Client: An isoleucine on a strand near the target's C-terminus lies against my minibinder. The target is a predicted HKD family nuclease from Pseudomonas.

Target sequence: MRLISNQDASSNHLRQILTIVANAQRVVLVSGWIKHEGIDLLMSSLKAALERGASVTLFTNAEHTQEDSLTKLKSLNGLNHVIVPKSLIYLHTKLYYVEDNKGFKAIIGSANITKDALRKNEELSVYIEGALDCDEHQQLKAYLSHLDELERKVRGEIEIVRSNNI

Starting binder: SHTITPTFRGRTFTIRIDVLKRDGNRRLVRVDVEHKGRTYTQYITARRDPDSPEPVFTIYVYNLKLEDGDSVSFRIRAILDD

Predicted starting complex, target first:
């Protein structure tokens, strides 16, 4: 475990997030608040992850998902963007999670996906890493399963609409 | 045109899908979602599911803000080539 702050631009939240995403096979980002400038900073890394076949999921709060951010995110083919309305729950988590076949890495703390939070605000997060199914990973998997349940409540699934032949 | 009346989170919707343009494995669709007399329209590029043996397209309706202040989303998997 180690701490991340924005005191040093070479190791701020942005740098650390870009580093953990670079070779990930699964990416789960959770930020209740997003702005288009913050999305811009992550865009190339998210696109590269999708292009190499990684799964990428982003959870955001419907009350704080900026419309310009939505436009940019729709351009990422294969992105699973889950927008959580406050009628279900007020999403305020800030989690940057990745894994591959060897282990996981996570950044958990105060930083939303905004330009200022990723680079220069006074923000503090913990970085954790470990082998798959270690104690910390089991706790994170439990939370990720809870997020999967939120996804099922947010998105109505409609299967196979066929034309009527009359 | 395709019409379905799903129930989701205690609400009944009428969803109409009109294919506007066909381009390989993509379809431009107009999706009209009606709820309590109001119609919400989105224009969406749907992609063919490459893993489906049938010509199924996936349509994502994002962040439909209803009059009562709630937000709903849909993932619609549909055969659009009829």
């Amino acid at each position: 475990m180690r701490l991340i702050s924005n005191q040093d631009a070479s190791s701020n939240h942005l740098r650390q997030i870009l580093t953990i995403v670079a070779n990930a096979q699964r990416v789960v980002l959770v930020s209740g608040w997003i702005k288009h400038e913050g999305i811009d900073l992550l865009m190339s890394s998210l696109k590269a992850a999708l292009e190499r076949g990684a799964s990428v999921t982003l959870f955001t709060n419907a009350e704080h998902t900026q419309e310009d951010s939505l436009t940019k995110l729709k351009s990422l083919n294969g992105l699973n963007h889950v927008i959580v309305p406050k009628s279900l729950i007020y999403l305020h988590t800030k989690l940057y999670y990745v894994e591959d076949n060897k282990g996981f890495k996570a950044i958990i703390g105060s930083a939303n996906i905004t330009k200022d939070a990723l680079r220069k605000n006074e923000e503090l997060s913990v970085y954790i890493e470990g082998a798959l199914d270690c104690d910390e990973h089991q706790q994170l998997k439990a939370y990720l399963s809870h997020l999967d349940e939120l996804e099922r409540k947010v998105r109505g699934e409609i299967e196979i609409v066929r034309s009527n032949n009359i | 045109s395709h019409t379905i009346t799903p129930t989701f989170r205690g609400r009944t919707f009428t969803i109409r899908i009109d294919v506007l343009k066909r381009d390989g494995n993509r379809r431009l669709v107009r999706v009209d979602v009606e709820h309590k007399g109001r119609t919400y329209t989105q224009y969406i590029t749907a992609r063919r599911d490459p893993d489906s043996p049938e010509p199924v397209f996936t349509i994502y309706v994002y962040n439909l803000k209803l009059e009562d202040g709630d937000s709903v989303s849909f993932r619609i998997r549909a055969i659009l080539d009829d």

How do they meet?

Consultant: That is target Ile158, which touches binder Ile4, Pro6, Phe74 and Ile76. The binder's seventh strand pairs with the target's, backbone to backbone, through Ser73, Arg75 and Arg77. All structures and binding changes here are computed from modelled interfaces, not measured. Each trial builds on the best design so far, the incumbent, and is compared with it.

Client: Would Ile4→Val/Val61→Ile be expected to raise or lower binding?

Consultant: Raise it, most likely, so this becomes the incumbent. Shortened by a carbon, residue 4 on the binder's first strand moves from target Ile158 to Ile160, another hydrophobic partner. Binder residue 61 has no steady target contact before or after, though neither mutation can be credited alone.

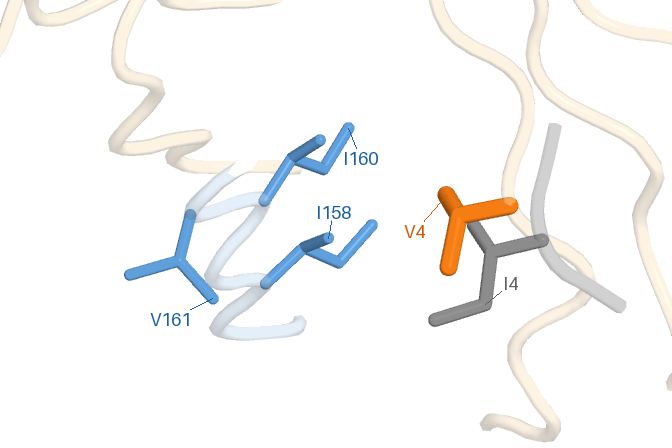
Ile4→Val beside target Ile158, Ile160 and Val161, with the old side chain gray, the new one orange and target residues blue. Here and below, any dashes link polar atoms that lie close in one sampled model; the description keeps to bonds found in a majority of the models.

Client: Does Phe8→Asp gain or lose affinity?

Consultant: It loses a great deal of predicted affinity. The phenylalanine, in a binder loop, rests on target Val154, Arg155 and Gly156; with aspartate, no reliable pose emerges. An acid might seem suited to the arginine, but this patch apparently prefers a broad nonpolar ring.

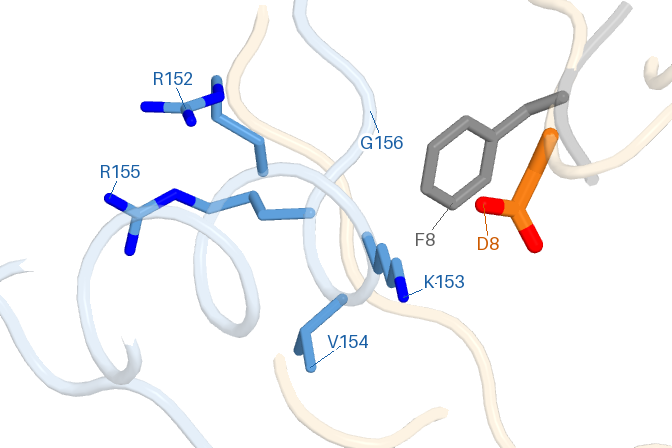
Phe8→Asp laid onto the earlier pose, near target Val154, Arg155 and Gly156.

Client: Hypothetically, would Arg9→Asn/Arg77→Leu/Ile79→Thr make binding worse or better?

Consultant: Far worse, by prediction, and the binder's placement becomes uncertain. In the incumbent, Arg9 hydrogen-bonds to target Ser87, Arg77 forms a salt bridge with target Glu159, and Ile79 touches target Val161. Leucine cannot pair charges and threonine offers less nonpolar surface, so several losses may combine.

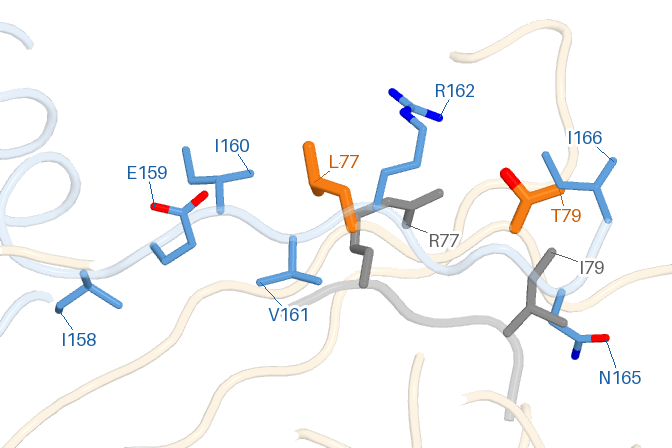
Arg77→Leu/Ile79→Thr along target Glu159, Ile160 and Val161.

Client: How does His2→Leu/Asn63→Asp fare against the incumbent?

Consultant: It fares much worse in the model. Binder residue 2 leaves target Ile160 for Val161, Arg162 and Ser163, while loop residue 63 stays against target Ile83. The pose shifts, and binder Arg9 and Arg47 lose their hydrogen bonds to target Ser87 and Asn77. The new packing may not repay that disruption.

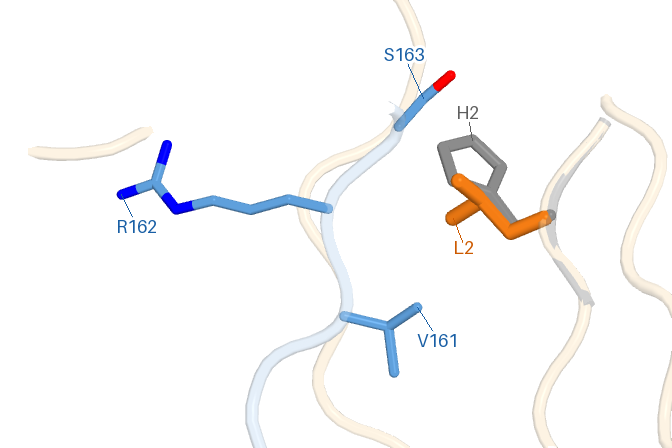
His2→Leu near target Val161, Arg162 and Ser163, with the old binder laid onto the new pose.

Client: Would Ile76→Phe be worth keeping?

Consultant: Not especially; predicted binding barely changes, and the incumbent stays. On the binder's pairing strand, isoleucine touches target Ile158 and Ile160, whereas phenylalanine keeps only Ile158. Binder Arg47 also stops packing against target Asn77. The ring seems tolerated without adding anything.

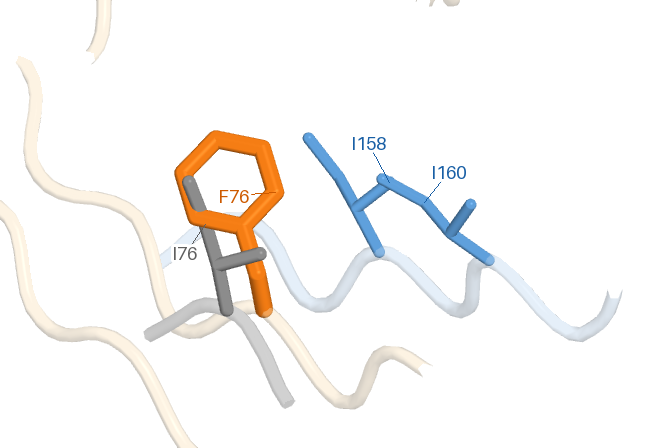
Ile76→Phe beside target Ile158 and Ile160.

Client: Pick the word for binding with Phe8→Ile/Ser71→Leu: stronger or weaker?

Consultant: Weaker, by a wide predicted margin, with no dependable pose. Binder Ser71 only grazes target Ala62 and Pro85. A branched isoleucine may not replace the flat ring against target Val154 through Gly156, although the added leucine could also be at fault.

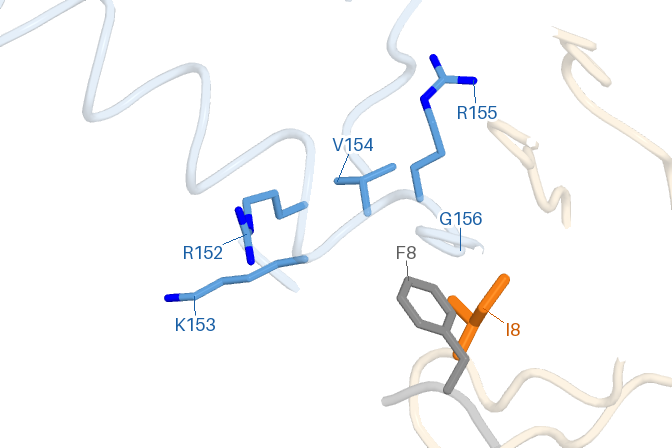
Phe8→Ile beside target Val154, Arg155 and Gly156.

Client: Should Phe8→Met/Ser73→Val raise or lower binding?

Consultant: Lower it sharply, most likely; the model cannot place this binder with confidence. Flexible methionine replaces the same ring, while valine adds a branch where the binder's backbone bonds to target Gly156. Either could be responsible.

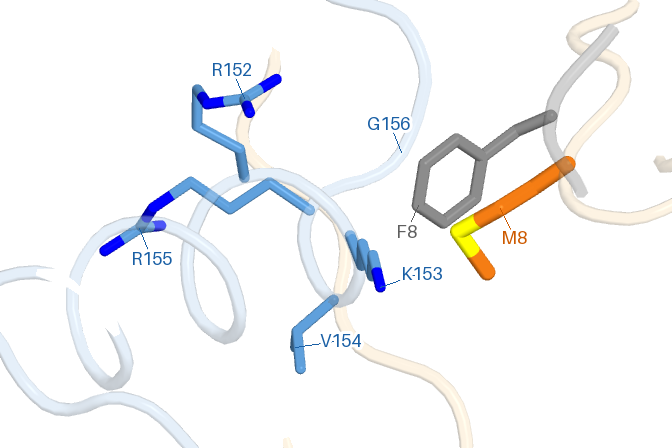
Phe8→Met near target Val154, Arg155 and Gly156.

Client: Does Ser73→Tyr alone gain or lose affinity?

Consultant: It loses heavily in computed affinity, again without a settled pose. Serine's bond to target Gly156 uses the backbone, which tyrosine also has. I therefore suspect the side chain, whose bulk may hinder close pairing of the strands.

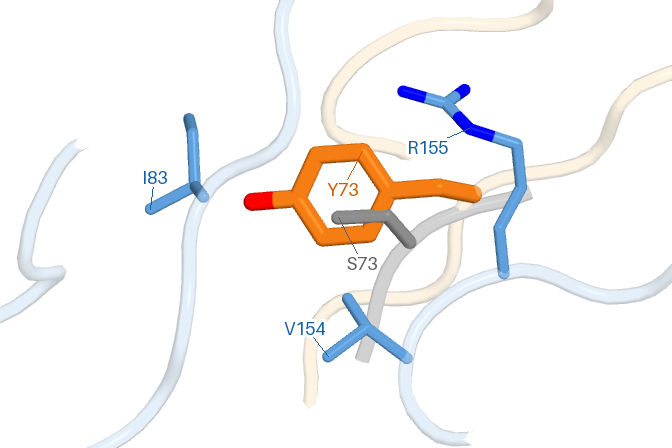
Ser73→Tyr beside target Ile83, Val154 and Arg155.

Client: Would Tyr62→Asn make binding worse or better?

Consultant: Better, the model predicts, and it joins the incumbent. In this binder loop, tyrosine lies against target Leu70, Lys74, His81 and Ile83. Asparagine still touches His81 and hydrogen-bonds to target Arg155 and the backbone of Leu79 and His81. The pose shifts, taking binder His2 and Val4 from target Ile160 toward Val161. A small amide that both donates and accepts hydrogen bonds seems to suit this exposed backbone better than a ring.

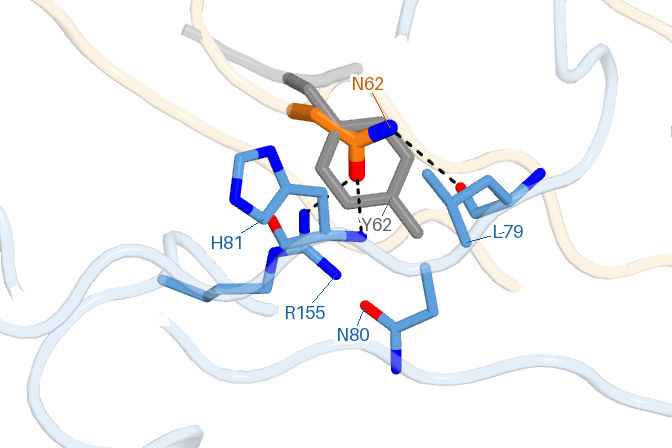
Tyr62→Asn near target Leu79, His81 and Arg155, with the old binder laid onto the new pose.

Client: How does Ser1→Phe/His2→Asn/Ile76→Val fare?

Consultant: It is predicted to fare far worse, with no trustworthy pose. Binder Ser1 hardly meets the target, but His2 lies along target Val161 through Ser163, and Ile76 covers target Ile158. Shrinking those side chains may thin the packing, though the causes cannot be separated.

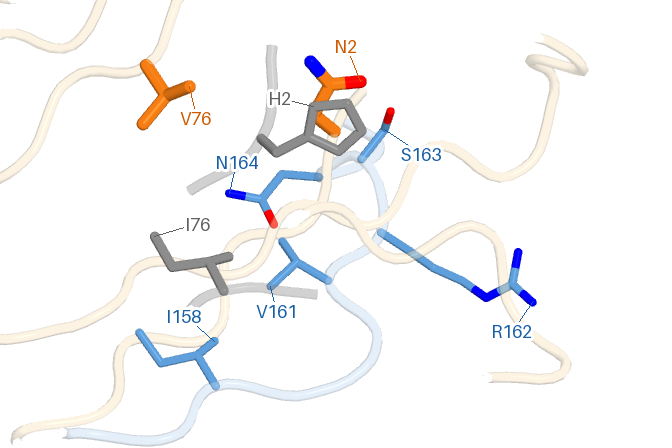
His2→Asn/Ile76→Val laid onto the earlier pose, near target Ile158 and Val161 through Ser163.

Client: If His2→Pro/Tyr43→Glu/Ser73→Trp were adopted, would it be worth keeping?

Consultant: No, predicted binding declines steeply. Binder residue 2 trades target Val161 through Ser163 for Ile160. Residue 43 goes from brushing target Asn77 to a backbone hydrogen bond with it, and Trp73 keeps its bond to target Gly156 while reaching Ile83 and Arg155. These contacts do not explain the drop; proline may disturb the first strand, or tryptophan may crowd the pairing.

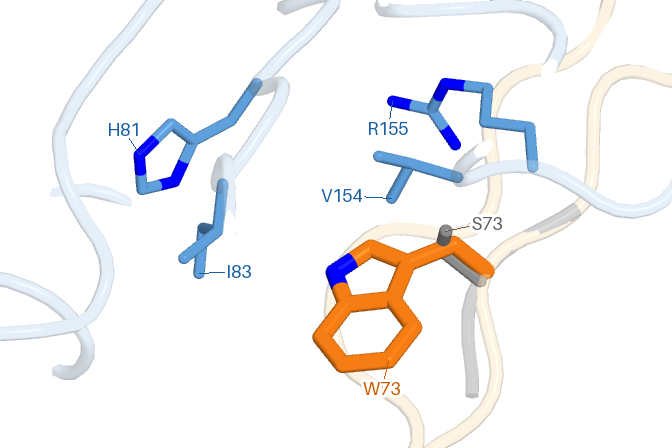
Ser73→Trp beside target His81, Ile83 and Arg155.

Client: Is binding stronger or weaker with Tyr60→Gln/Ser73→Met/Arg75→Lys?

Consultant: Much weaker, as modelled. Binder Lys75 retains the backbone pairing but lacks arginine's salt bridges to target Glu151 and Glu157. Gln60 swaps packing against target Asn80 for a hydrogen bond to Arg155, and Met73 adds contact with target Val82, Val154 and Arg155. The pose shifts, and binder Asn62 loses its bond to target Leu79. Lost charge pairing and bulk at 73 are both plausible causes.

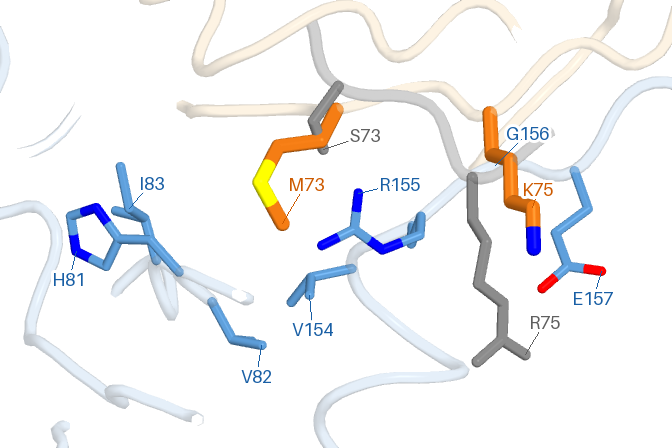
Ser73→Met/Arg75→Lys near target Val82, Arg155 and Glu157.

Client: Would you expect Val4→Tyr/Ile15→Glu/Ile76→Met to raise or lower binding?

Consultant: Lower it greatly, most likely. Binder residue 4 moves from target Ile158 and Val161 to Ile160, and binder His2 and Arg77 also lose hold of Val161. Met76 still touches target Ile158, which residue 15 only skims before and after. Placing a charge beside this hydrophobic cluster may be costly, as may enlarging residue 4.

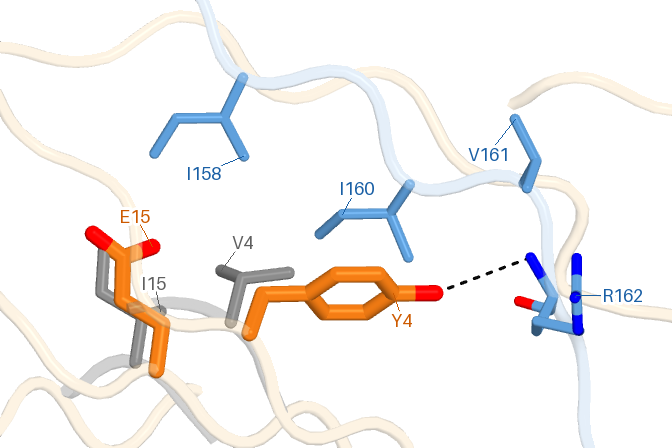
Val4→Tyr/Ile15→Glu near target Ile158, Ile160 and Val161.

Client: Does Val56→Trp/Phe74→His/Arg77→Trp gain or lose affinity?

Consultant: It loses much of its predicted affinity, and no clear pose remains. Histidine is more polar than the phenylalanine covering target Gly156 and Ile158, and Trp77 cannot form a salt bridge with target Glu159. Binder Val56 scarcely reaches target Ile160, but that need not mean a tryptophan fits. Any of these could contribute.

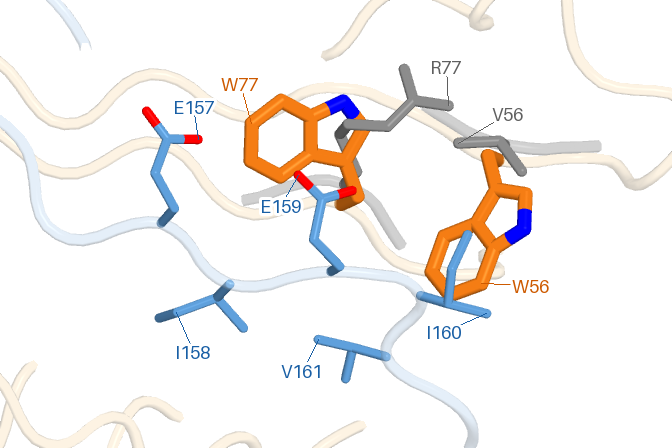
Val56→Trp/Arg77→Trp laid onto the earlier pose, along target Glu157 through Val161.

Client: Would Ser1→Ile/Arg9→Leu/Ile76→Tyr leave binding worse or better?

Consultant: Far worse, according to the prediction. Ile1 and Leu9 make no steady contact, so Arg9's bond to the backbone of target Lys153 is gone. Tyr76 keeps target Ile158 and adds Val161, while binder Arg75 loses its salt bridge to target Glu151. Since phenylalanine is tolerated at 76 in an earlier incumbent, tyrosine's hydroxyl is a suspect, though an unproven one.

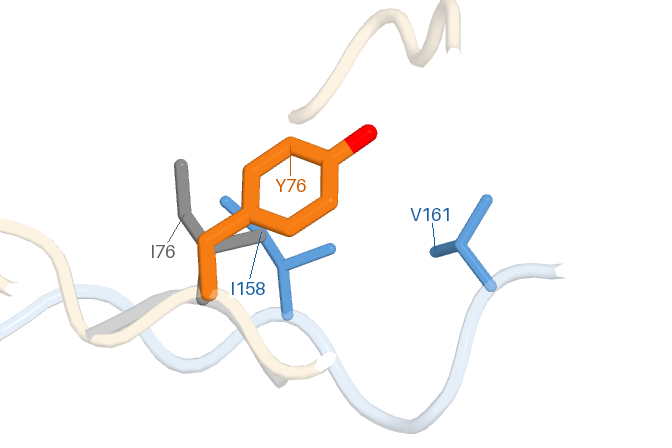
Ile76→Tyr beside target Ile158 and Val161.

Client: How does Arg9→Leu/Tyr43→Glu/Thr45→Trp fare?

Consultant: It fares better in the model and becomes the incumbent. On the binder's fourth strand, Glu43 gains a backbone hydrogen bond to target Asn77. Trp45 keeps threonine's backbone bond and packing with Asn77 but drops its side-chain hydrogen bond. Leu9 gives up target Lys153, while binder Asn25 and Arg26 gain contact with target Gly53, and Arg26 with Glu51. This flank may sit more snugly. Leu9 and Glu43 each appear in a losing combination too, but that does not isolate Trp45 as the cause.

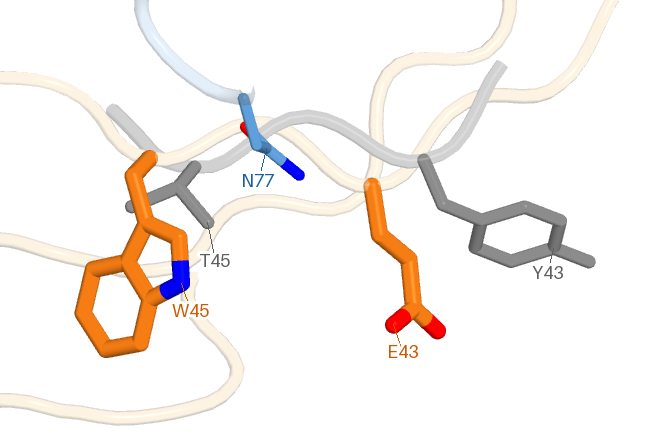
Tyr43→Glu/Thr45→Trp beside target Asn77.

Client: Is Ser1→Ala/Tyr60→Phe/Phe74→Tyr worth adopting?

Consultant: No, predicted binding declines. Binder residue 1 remains peripheral. Without its hydroxyl, residue 60 keeps target Asn80 but loses Leu79. Tyr74 still covers target Gly156 and Ile158, yet it and binder Ile61 lose backbone hydrogen bonds to target Arg155. Binder Glu54 also loses a salt bridge to target Arg162. Which ring carries a hydroxyl may matter to the fit.

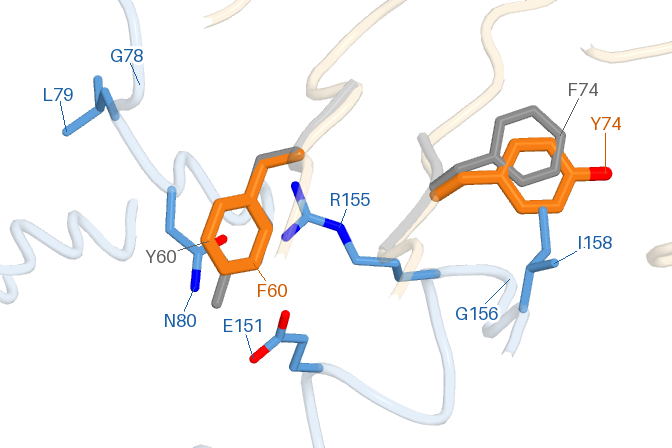
Tyr60→Phe/Phe74→Tyr near target Leu79, Asn80, Arg155 and Ile158.

Client: Stronger or weaker with Arg47→Ser/Tyr60→Arg?

Consultant: Far weaker in the prediction, with no convincing pose. Binder Arg47 hydrogen-bonds to the backbone of target Gly53 and lies along Ala54 and Ser55, probably beyond serine's reach. Arg60 replaces the ring against target Leu79 and Asn80 with a positive charge that target Arg155 might repel.

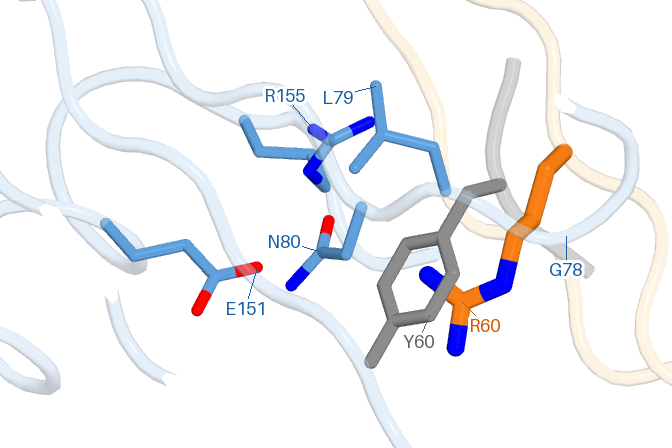
Tyr60→Arg near target Leu79, Asn80 and Arg155.

Client: Which design ranks best overall?

Consultant: The one carrying Ile4→Val/Arg9→Leu/Tyr43→Glu/Thr45→Trp/Val61→Ile/Tyr62→Asn. It is predicted to bind far better than the start, with a confidently modelled interface.

Its sequence is: SHTVTPTFLGRTFTIRIDVLKRDGNRRLVRVDVEHKGRTYTQEIWARRDPDSPEPVFTIYINNLKLEDGDSVSFRIRAILDD

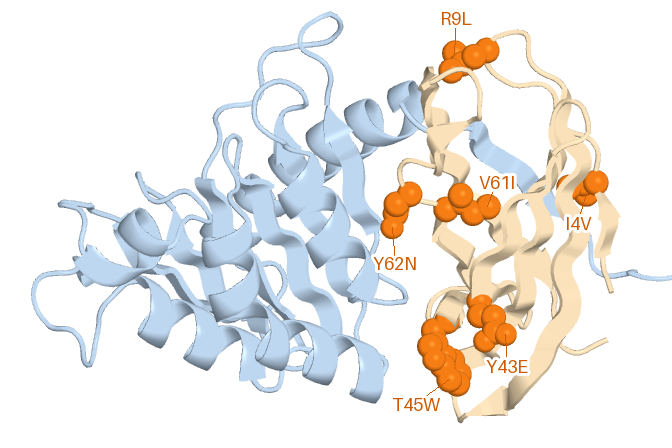
The whole final complex, with the target pale blue, the binder pale orange and side chains that differ from the start as orange spheres.

Client: What does this target want from a binder?

Consultant: The predictions favor a strand paired with target Gly156 through Ile160, with a small serine at binder position 73 and arginines at 75 and 77 to meet target Glu151, Glu157 and Glu159. They favor nonpolar cover for target Ile158 and Ile160 from binder Val4, Phe74 and isoleucine or phenylalanine at 76, plus Phe8 against target Arg155 and Gly156.

Alongside, they favor a small amide at binder 62 for the backbone of target Leu79 and His81. The best design also keeps Tyr60 and Arg47 and sets Glu43 and Trp45 by target Asn77, though these, like Val4, Phe74 and the strand's arginines, are judged only in combinations.

They argue most directly against an acid at binder position 8 and a bulky ring at 73. More tentatively, they disfavor other replacements at those positions, giving up the strand's salt bridges, and putting polar groups around target Ile158.